The target is a cyclic nucleotide-binding-like protein from Magnetospirillum gryphiswaldense.

Target sequence: MSVPERKTFTKGSVIFKEGESGREAYLLQKGKVRIFKTVSGKRITIGIVQPGQVFGELALLDNGGRMGAAVVEEDALCLVMSKASIDHMMNEAPAGLATLVHSLLGTMRVMGDELAQSKAELEELRKN

Starting nanobody binder, numbered sequentially along the chain: EVQLVESGGGLVQAGGSLRLSCVASGINVKGSSIAWYRQPPGNERDWVATIFLGFLWQADSVKGRFTVSRDNAKNTLYLQMNSLEPEDTATYYCWDTNQQIWGQGTLVTVSS

This is the structural model for those sequences.
């Protein structure tokens, strides 16, 4: 396996934006990353990435856009997982497993959208 | 309840080889992000390599010389170190990324 790249990001850095196409995913080794979706002009947190977790992978697995924006909350060390390496892993998986993974991806995208919408609606209600 | 125990360190001549072991309990190495670090005398811990699933990341200073492998039946991670140089002298640690847990370390001394 080729040697993947390591990247560091300072607090406040944007690793990727919602909707962008992606060429790589990340394994968070140190730090903290927050995932946002924008609903009606507001940034709504849909997830927190902790060390040991992969993020950004959905865009690579289903060729969709980034599900949310990734912003660094604590100086982060990320290990890069290339699209080529992920595609290779998926191509070697049994066909049934690949189908299950794609089904879970669809569910995760729907749940992310619904979570962001519900949080945005709750925020609007609290203003009134 | 997560424990990591390193072993296999010792004295070796430059150009030699050594295999370190990291035996895990409380987690499965197969599904975990586990890293090797090393701490040279008088210096900070430096990252050496991380393995997660089928992915391997390595520091530039060890590429081509060190390899990482797993034995899932023994729940053990290995660091095979070849073409050792005096600069590789360090205490070597394995580290579980999820639990943020260090092992106690194993000393490697490379003599000229």
């Amino acid at each position: 396996m080729s040697v993947p790249e390591r990247k560091t990001f300072t607090k406040g850095s944007v690793i990727f934006k919602e909707g962008e196409s992606g060429r790589e995913a990340y394994l968070l080794q140190k730090g903290k990353v927050r995932i946002f979706k924008t609903v009606s002009g507001k940034r709504i947190t849909i997830g927190i990435v902790q060390p040991g977790q992969v993020f950004g992978e959905l865009a690579l697995l289903d060729n969709g856009g980034r599900m949310g924006a990734a912003v660094v909350e604590e100086d982060a060390l990320c290990l890069v997982m290339s699209k080529a390496s992920i595609d290779h892993m998926m191509n070697e998986a049994p066909a049934g497993l690949a189908t299950l993974v794609h089904s879970l991806l669809g569910t995760m995208r729907v749940m992310g959208d619904e979570l962001a919408q519900s949080k945005a609606e709750l925020e609007e209600l609290r203003k009134n | 309840e997560v424990q990591l125990v390193e072993s296999g360190g010792g004295l070796v001549q430059a150009g030699g080889s050594l295999r370190l072991s990291c035996v895990a309990s409380g987690i499965n190495v197969k599904g975990s992000s586990i890293a090797w670090y090393r701490q040279p005398p008088g210096n900070e811990r430096d990252w050496v390599a991380t393995i997660f699933l089928g992915f391997l990341w390595q520091a530039d200073s060890v590429k081509g010389r060190f390899t990482v492998s797993r034995d899932n039946a023994k729940n053990t991670l290995y660091l095979q170190m070849n073409s050792l140089e005096p600069e590789d002298t360090a205490t070597y640690y394995c580290w579980d990324t999820n639990q943020q847990i260090w092992g106690q370390g194993t000393l490697v001394t490379v003599s000229s």

All structures and binding effects here are predictions from modelled interfaces, not measurements.

## Variant 1: G54W

Compared with the reference (the best design so far, here the starting nanobody), is the G54W variant's predicted binding stronger or weaker?

Prediction: Neither; about equal. G54, in the binder's CDR2, has no lasting contact with the target. Tryptophan reaches M89 on a target helix, but the pose shifts and the binder's F55 loses that same methionine. The gain and loss may cancel, and the reference is unchanged.

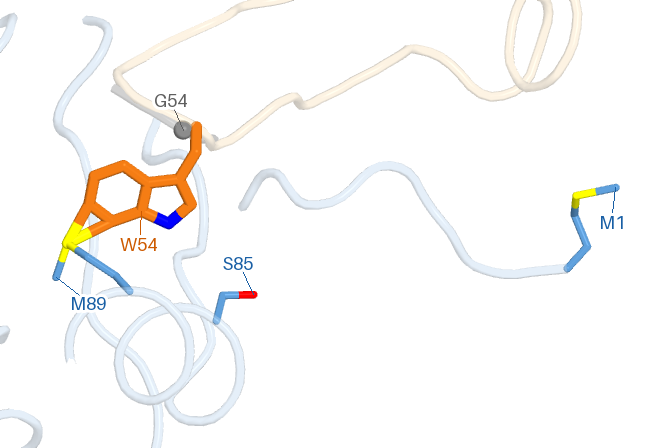
G54W near target S85 and M89, with the old side chain gray, the new one orange and target residues blue. These views use one predicted model apiece and draw its polar contacts as dashes; the description keeps to bonds found in a majority of the models.

## Variant 2: F55V

Is the F55V variant expected to be a stronger binder?

Prediction: No, it's a far weaker one. The CDR2 residue F55 lies against target M81, on a strand, and S85 and M89, on a helix. With valine, no reliable binding pose emerges. A short, branched side chain probably cannot span this largely nonpolar patch as the ring does. F55 stays.

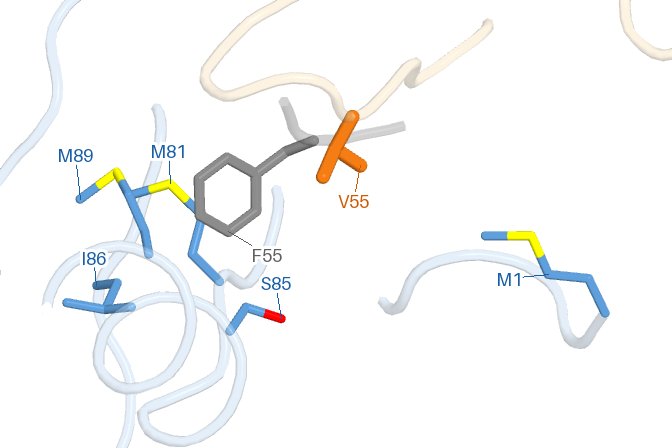
F55V beside target M81, S85, I86 and M89.

## Variant 3: S33P

Rank S33P against the reference: which is predicted to bind more strongly?

Prediction: The variant appears stronger. In CDR1, serine only grazes target L27, whereas proline rests against both L27 and G52. Its compact, nonpolar ring plausibly suits these strand residues better than a hydroxyl does. Elsewhere, binder K63 trades its contact with target V3 for a salt bridge to E5, and binder W57 leaves target P4. S33P joins the reference.

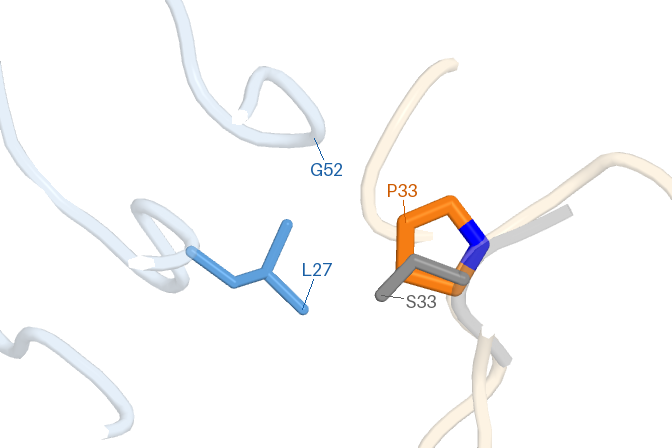
S33P beside target L27 and G52.

## Variant 4: W57L

Is modelled binding impaired by W57L?

Prediction: Yes, severely. W57, in CDR2, spreads across target E5, L27, L79, V80 and M81 and hydrogen-bonds to the backbone of V80. The leucine variant cannot be placed with confidence. Leucine is hydrophobic too, but it lacks the broad ring and its hydrogen-bond donor, and either loss could matter. W57 is retained.

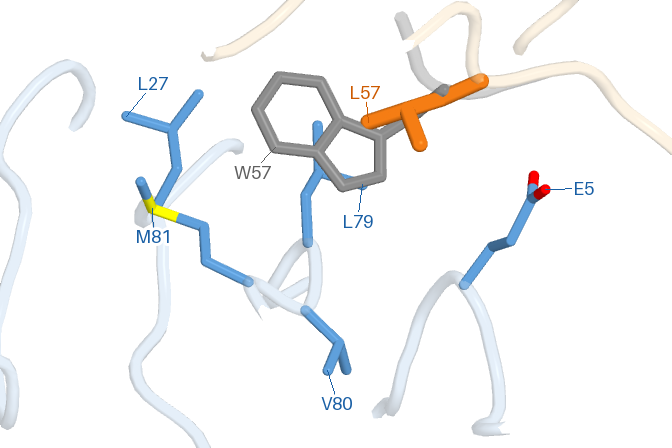
W57L laid onto the earlier design's pose, with target E5, L27, L79, V80 and M81.

## Variant 5: P33Y

True or false: relative to the reference, P33Y is expected to favor binding.

Prediction: False; it would strongly disfavor binding. Proline sits against target L27 and G52, and replacing it with tyrosine leaves no dependable pose. The likely explanation is that a large aromatic side chain needs more room than this spot offers. The reference keeps P33.

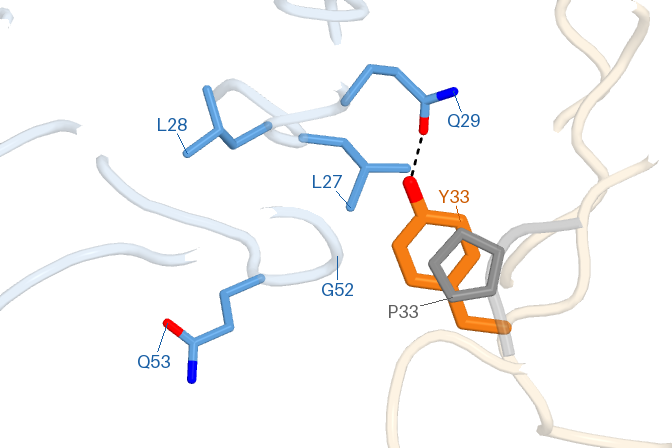
P33Y near target L27, Q29, G52 and Q53.

## Variant 6: A35S/T50I

Is A35S/T50I likely to hurt the interaction with the target?

Prediction: Yes, it likely hurts a great deal. A35 in CDR1 only brushes target Q29, while T50 in CDR2 hydrogen-bonds to Q29 and touches L79. The variant has no convincing pose. Isoleucine cannot make threonine's hydrogen bond, which is a plausible cause, but the serine may also contribute. Neither edit is kept.

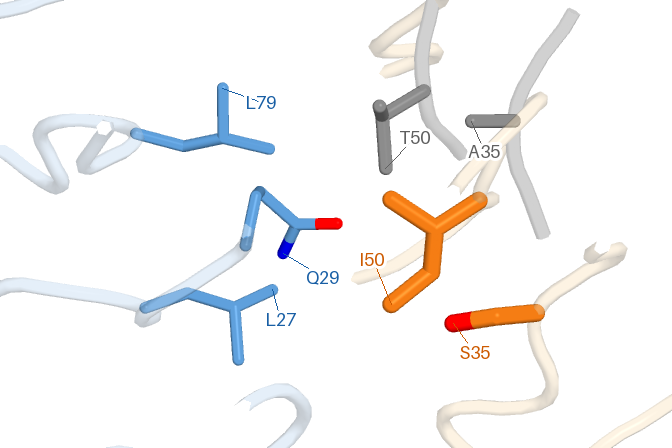
A35S/T50I near target L27, Q29 and L79.

## Variant 7: F55Q/Q100L

Which word fits the predicted binding of F55Q/Q100L: stronger or weaker?

Prediction: Weaker, by a wide margin. Glutamine at 55 gives up target M81 and S85 and touches P4 instead. In CDR3, Q100 skims target Q29 and P51, but leucine makes no stable contact.

The neighbors rearrange too. Binder F52 and L53 reach target M81 and binder W47 hydrogen-bonds to Q29, while binder F52 and W57 both lose target L27, and W57 loses its bond to V80. Given the F55V result, removing the ring is the likelier cause, though Q100L is untested alone. Both edits are dropped.

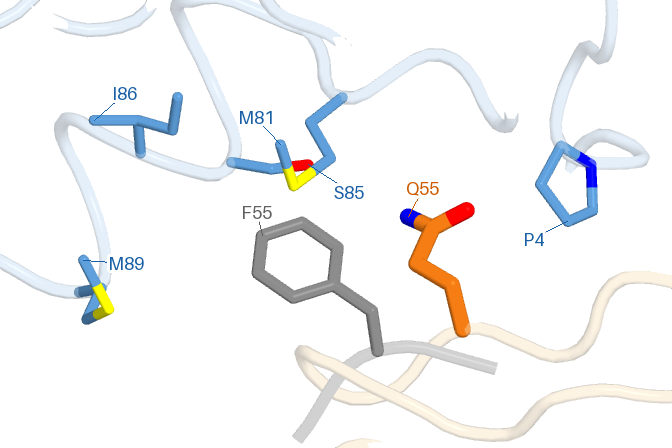
F55Q with target P4, M81, S85 and M89.

## Variant 8: Q58Y

Does the Q58Y variant come out as a stronger binder in the model?

Prediction: Yes, stronger. Q58, in CDR2, makes a backbone hydrogen bond to E5 in a target loop, whereas tyrosine only lightly touches E5. These contacts do not explain the improvement. Q58Y is carried forward alongside S33P.

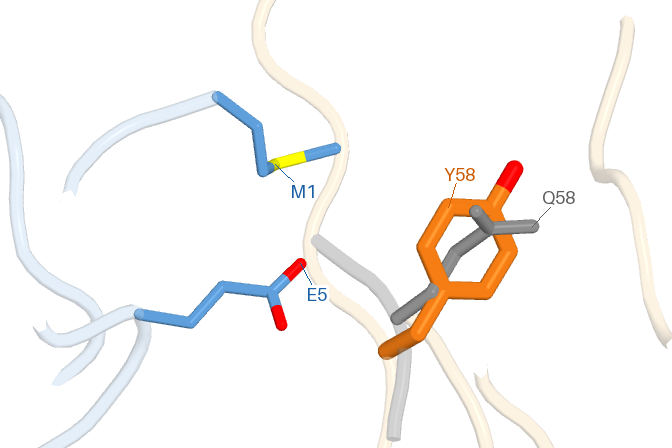
Q58Y near target M1 and E5.

## Variant 9: Y58V/T97L

Rank Y58V/T97L against the reference: which should bind more strongly?

Prediction: The reference binds more strongly. Valine at 58 loses the faint contact with target E5. In CDR3, T97 hydrogen-bonds to target Q29 and nestles against Q29, P51 and G52; leucine still meets Q29 and G52 but loses the bond and P51. The decline could come from removing the helpful tyrosine, from added bulk at 97, or from both. The reference stands.

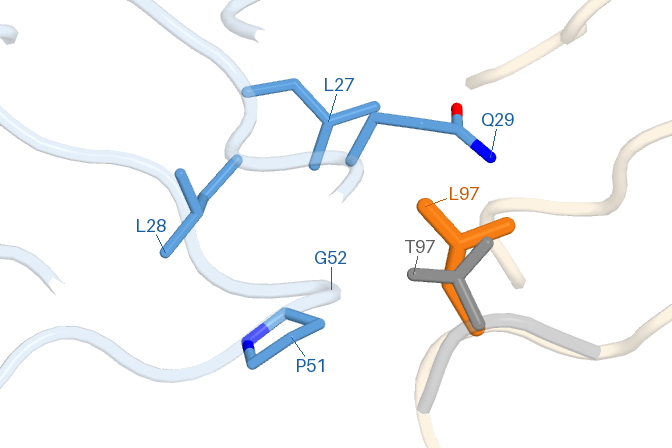
T97L beside target Q29, P51 and G52.

## Variant 10: F55Y/W57T

Is predicted binding impaired by F55Y/W57T?

Prediction: Yes, heavily. In the reference, F55 covers target M81 and S85, and W57 lies across the neighboring strand surface with hydrogen bonds to the backbones of E5 and V80. The variant yields no trustworthy pose. Threonine's small size could be enough to account for this, so the result says little about tyrosine at 55. Neither edit is adopted.

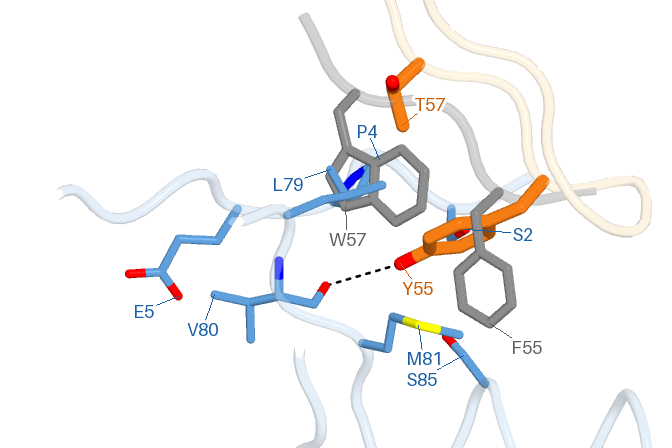
F55Y/W57T with target E5, L79, V80, M81 and S85.

## Variant 11: L56I

True or false: L56I would favor binding in the model.

Prediction: False; binding would be essentially unaffected. Although it lies between F55 and W57 in CDR2, L56 has no consistent contact with the target, and isoleucine merely grazes target E5. Exchanging similar side chains at the margin of the interface probably changes little. L56 remains.

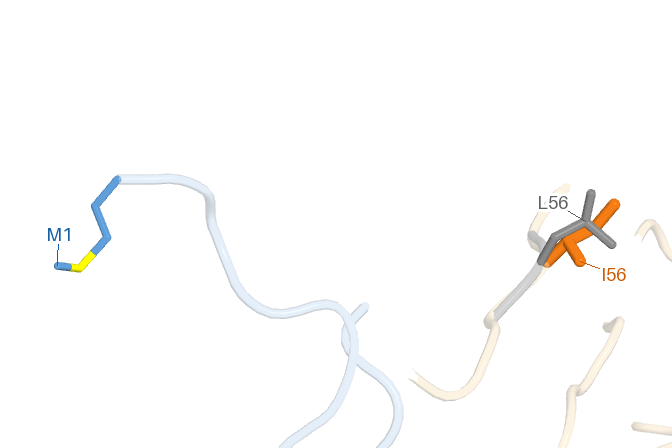
L56I near target M1.

## Variant 12: F55V

With S33P and Q58Y now in place, is F55V likely to hurt the interaction?

Prediction: Yes, it likely hurts badly. This time there is a pose to inspect: valine abandons target M81 and S85 for P4, as glutamine did, and binder T97 no longer packs against target Q29. The same outcome in both backgrounds supports the idea that this patch needs the reach of the ring. F55 stays.

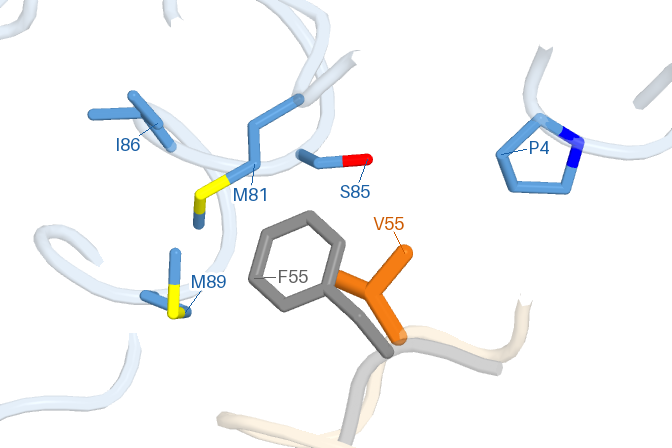
F55V with target P4, M81, S85 and M89.

## Variant 13: P33Q

Stronger or weaker: how is the P33Q variant expected to bind?

Prediction: Much weaker. Glutamine keeps target L27 but loses G52. Farther away, binder W57 loses its packing against target V80, and binder T97 loses both its packing and its hydrogen bond with Q29. Together with the tyrosine result, this suggests that larger side chains at 33 keep the binder from seating closely. P33 is retained.

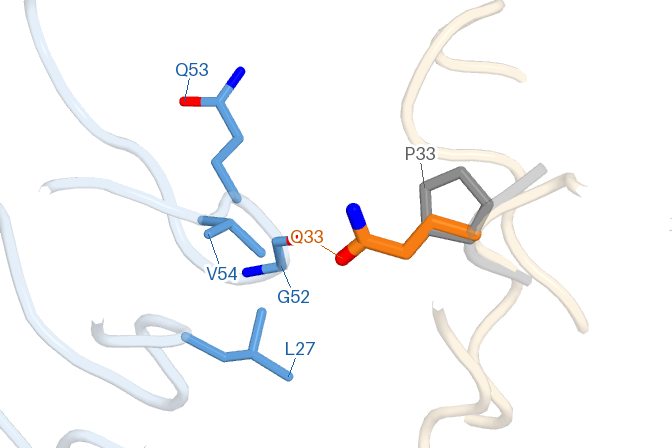
P33Q with the old binder laid onto the new pose, near target L27, G52, Q53 and V54.

## Variant 14: W57Y

Is the W57Y variant predicted to be a stronger binder?

Prediction: No, it's far weaker. Tyrosine preserves the contacts with target E5, L79 and V80, and even the hydrogen bond to the V80 backbone. It loses L27, M81 and the bond to the E5 backbone, and binder F55 picking up target M89 does not compensate. Being aromatic and a donor is apparently not enough; the full breadth of tryptophan seems to matter. W57 stays.

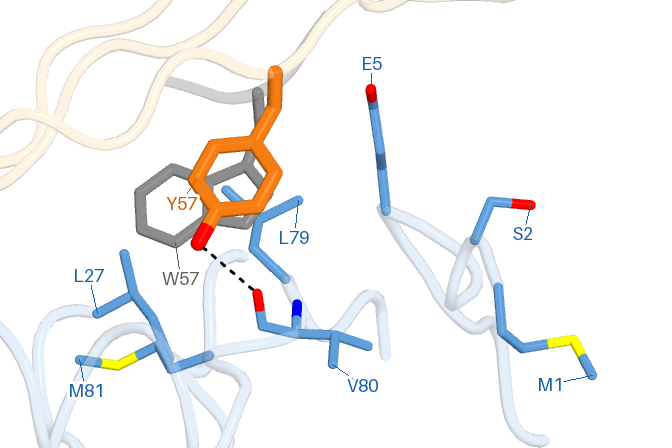
W57Y with target E5, L27, L79, V80 and M81.

## Variant 15: T97A

Between T97A and the reference, which is modelled to bind more strongly?

Prediction: Neither; they look equivalent. Alanine retains only target G52, giving up P51 and Q29, hydrogen bond included, and binder P33 loses G52. In return, binder Y37 bonds to the backbone of target Q29, and binder F52 and W95 reach target M81 and P51, respectively.

These new contacts may offset the losses. The threonine's hydrogen bond thus looks dispensable, so its loss alone is unlikely to explain the Y58V/T97L result. The reference keeps T97.

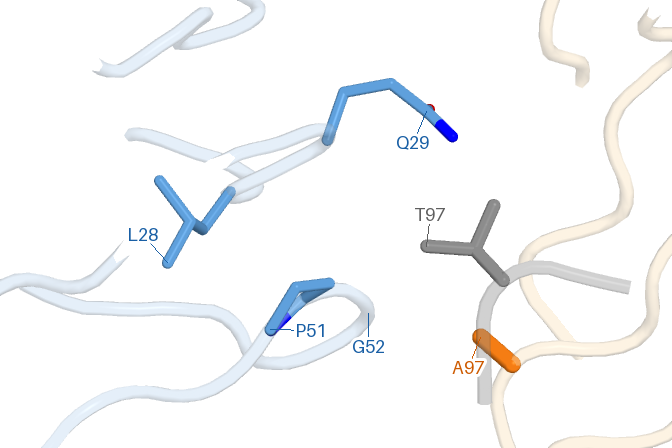
T97A beside target Q29, P51 and G52.

## Variant 16: W57E

Does W57E impair predicted binding?

Prediction: Yes, drastically. Tryptophan's packing and backbone hydrogen bonds give way to a variant with no credible pose. Glutamate would bring a negative charge to the nonpolar target residues L27, L79 and M81, close to the acidic E5. That may add to the loss of ring surface common to every replacement here. The edit is discarded.

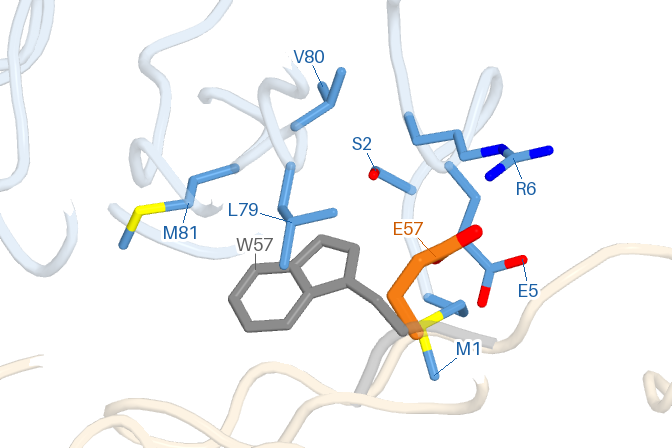
W57E laid onto the earlier design's pose, with target E5, R6, L79, V80 and M81.

## Variant 17: A35L

True or false: A35L is predicted to favor binding over the reference.

Prediction: False; it would sharply disfavor binding. Leucine presses against target Q29, which alanine only brushes, but binder T50 and T97 both lose their hydrogen bonds to that glutamine. Binder W47 also loses target L77, while binder F55 gains M89. The extra bulk probably crowds Q29 and disturbs its polar partners. A35 is kept.

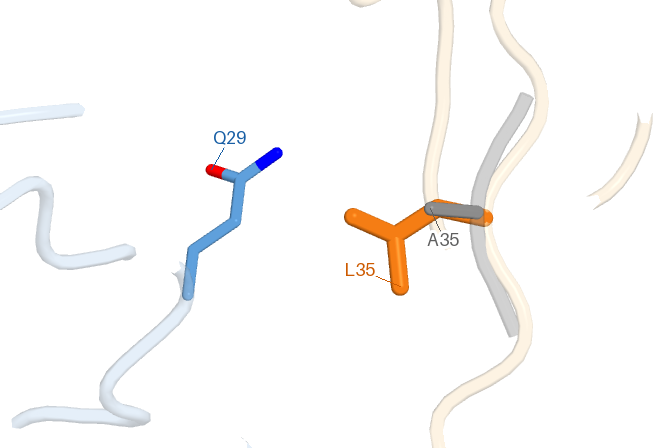
A35L beside target Q29.

## Variant 18: F52Y/N98L

Is F52Y/N98L likely to hurt the interaction with the target?

Prediction: No, it should actually help. Position 52 in CDR2 rests on target L27 before and after, and position 98 in CDR3 likewise stays against target G52. Leucine may offer a better nonpolar surface there, and tyrosine keeps the ring while adding a hydroxyl. The unchanged partners do not explain the gain, however, and neither edit can be credited alone. Both enter the reference.

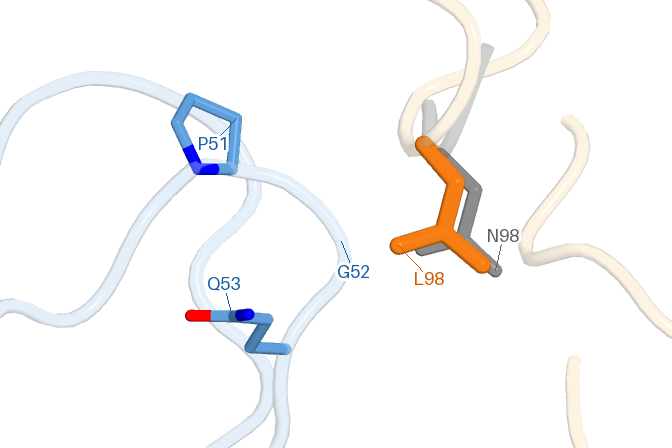
N98L beside target P51, G52 and Q53.

## The final design

The best design overall carries S33P/F52Y/Q58Y/N98L. It is predicted to bind far better than the starting nanobody, and its interface is modelled with confidence.

Final sequence: EVQLVESGGGLVQAGGSLRLSCVASGINVKGSPIAWYRQPPGNERDWVATIYLGFLWYADSVKGRFTVSRDNAKNTLYLQMNSLEPEDTATYYCWDTLQQIWGQGTLVTVSS

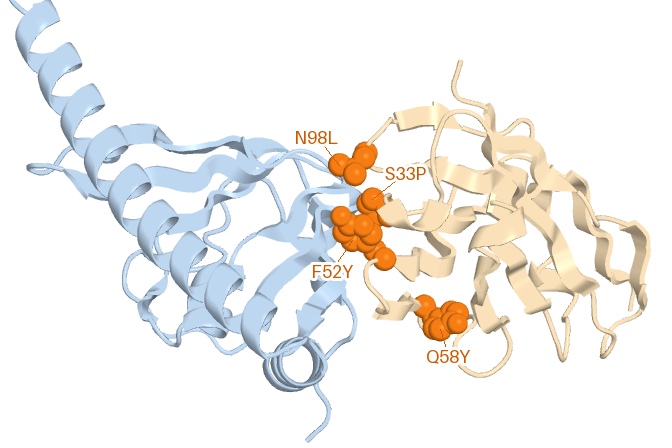
The whole final complex, with the target pale blue, the binder pale orange and the side chains that differ from the start as orange spheres.

## What this target wants

The predictions favor broad aromatic side chains in CDR2. Binder W57 covers target L27, L79, V80 and M81 and bonds to the V80 backbone, while binder F55 covers target M81 and S85. Even tyrosine falls well short at 57, as does valine at 55. From the framework, binder W47 adds packing against target R6, Q29, L77 and L79.

In CDR1, the models favor compact side chains: proline at 33 against target L27 and G52, and alanine at 35 beside target Q29. That glutamine takes hydrogen bonds from binder Y37, T50 and T97, although alanine serves about as well at 97. Near target E5, where binder K63 forms a salt bridge, tyrosine is preferred to glutamine at 58 for reasons that remain unclear; its backbone bonds to E5 in the final model. Binder Y52 and L98, against target L27 and G52, are favored as a pair, while the edits tried at 54 and 56 make little difference.

The predictions argue against shrinking the rings at 55 and 57, adding bulk at 33 or 35, and gaining a new contact at the expense of the hydrogen-bond network around target Q29.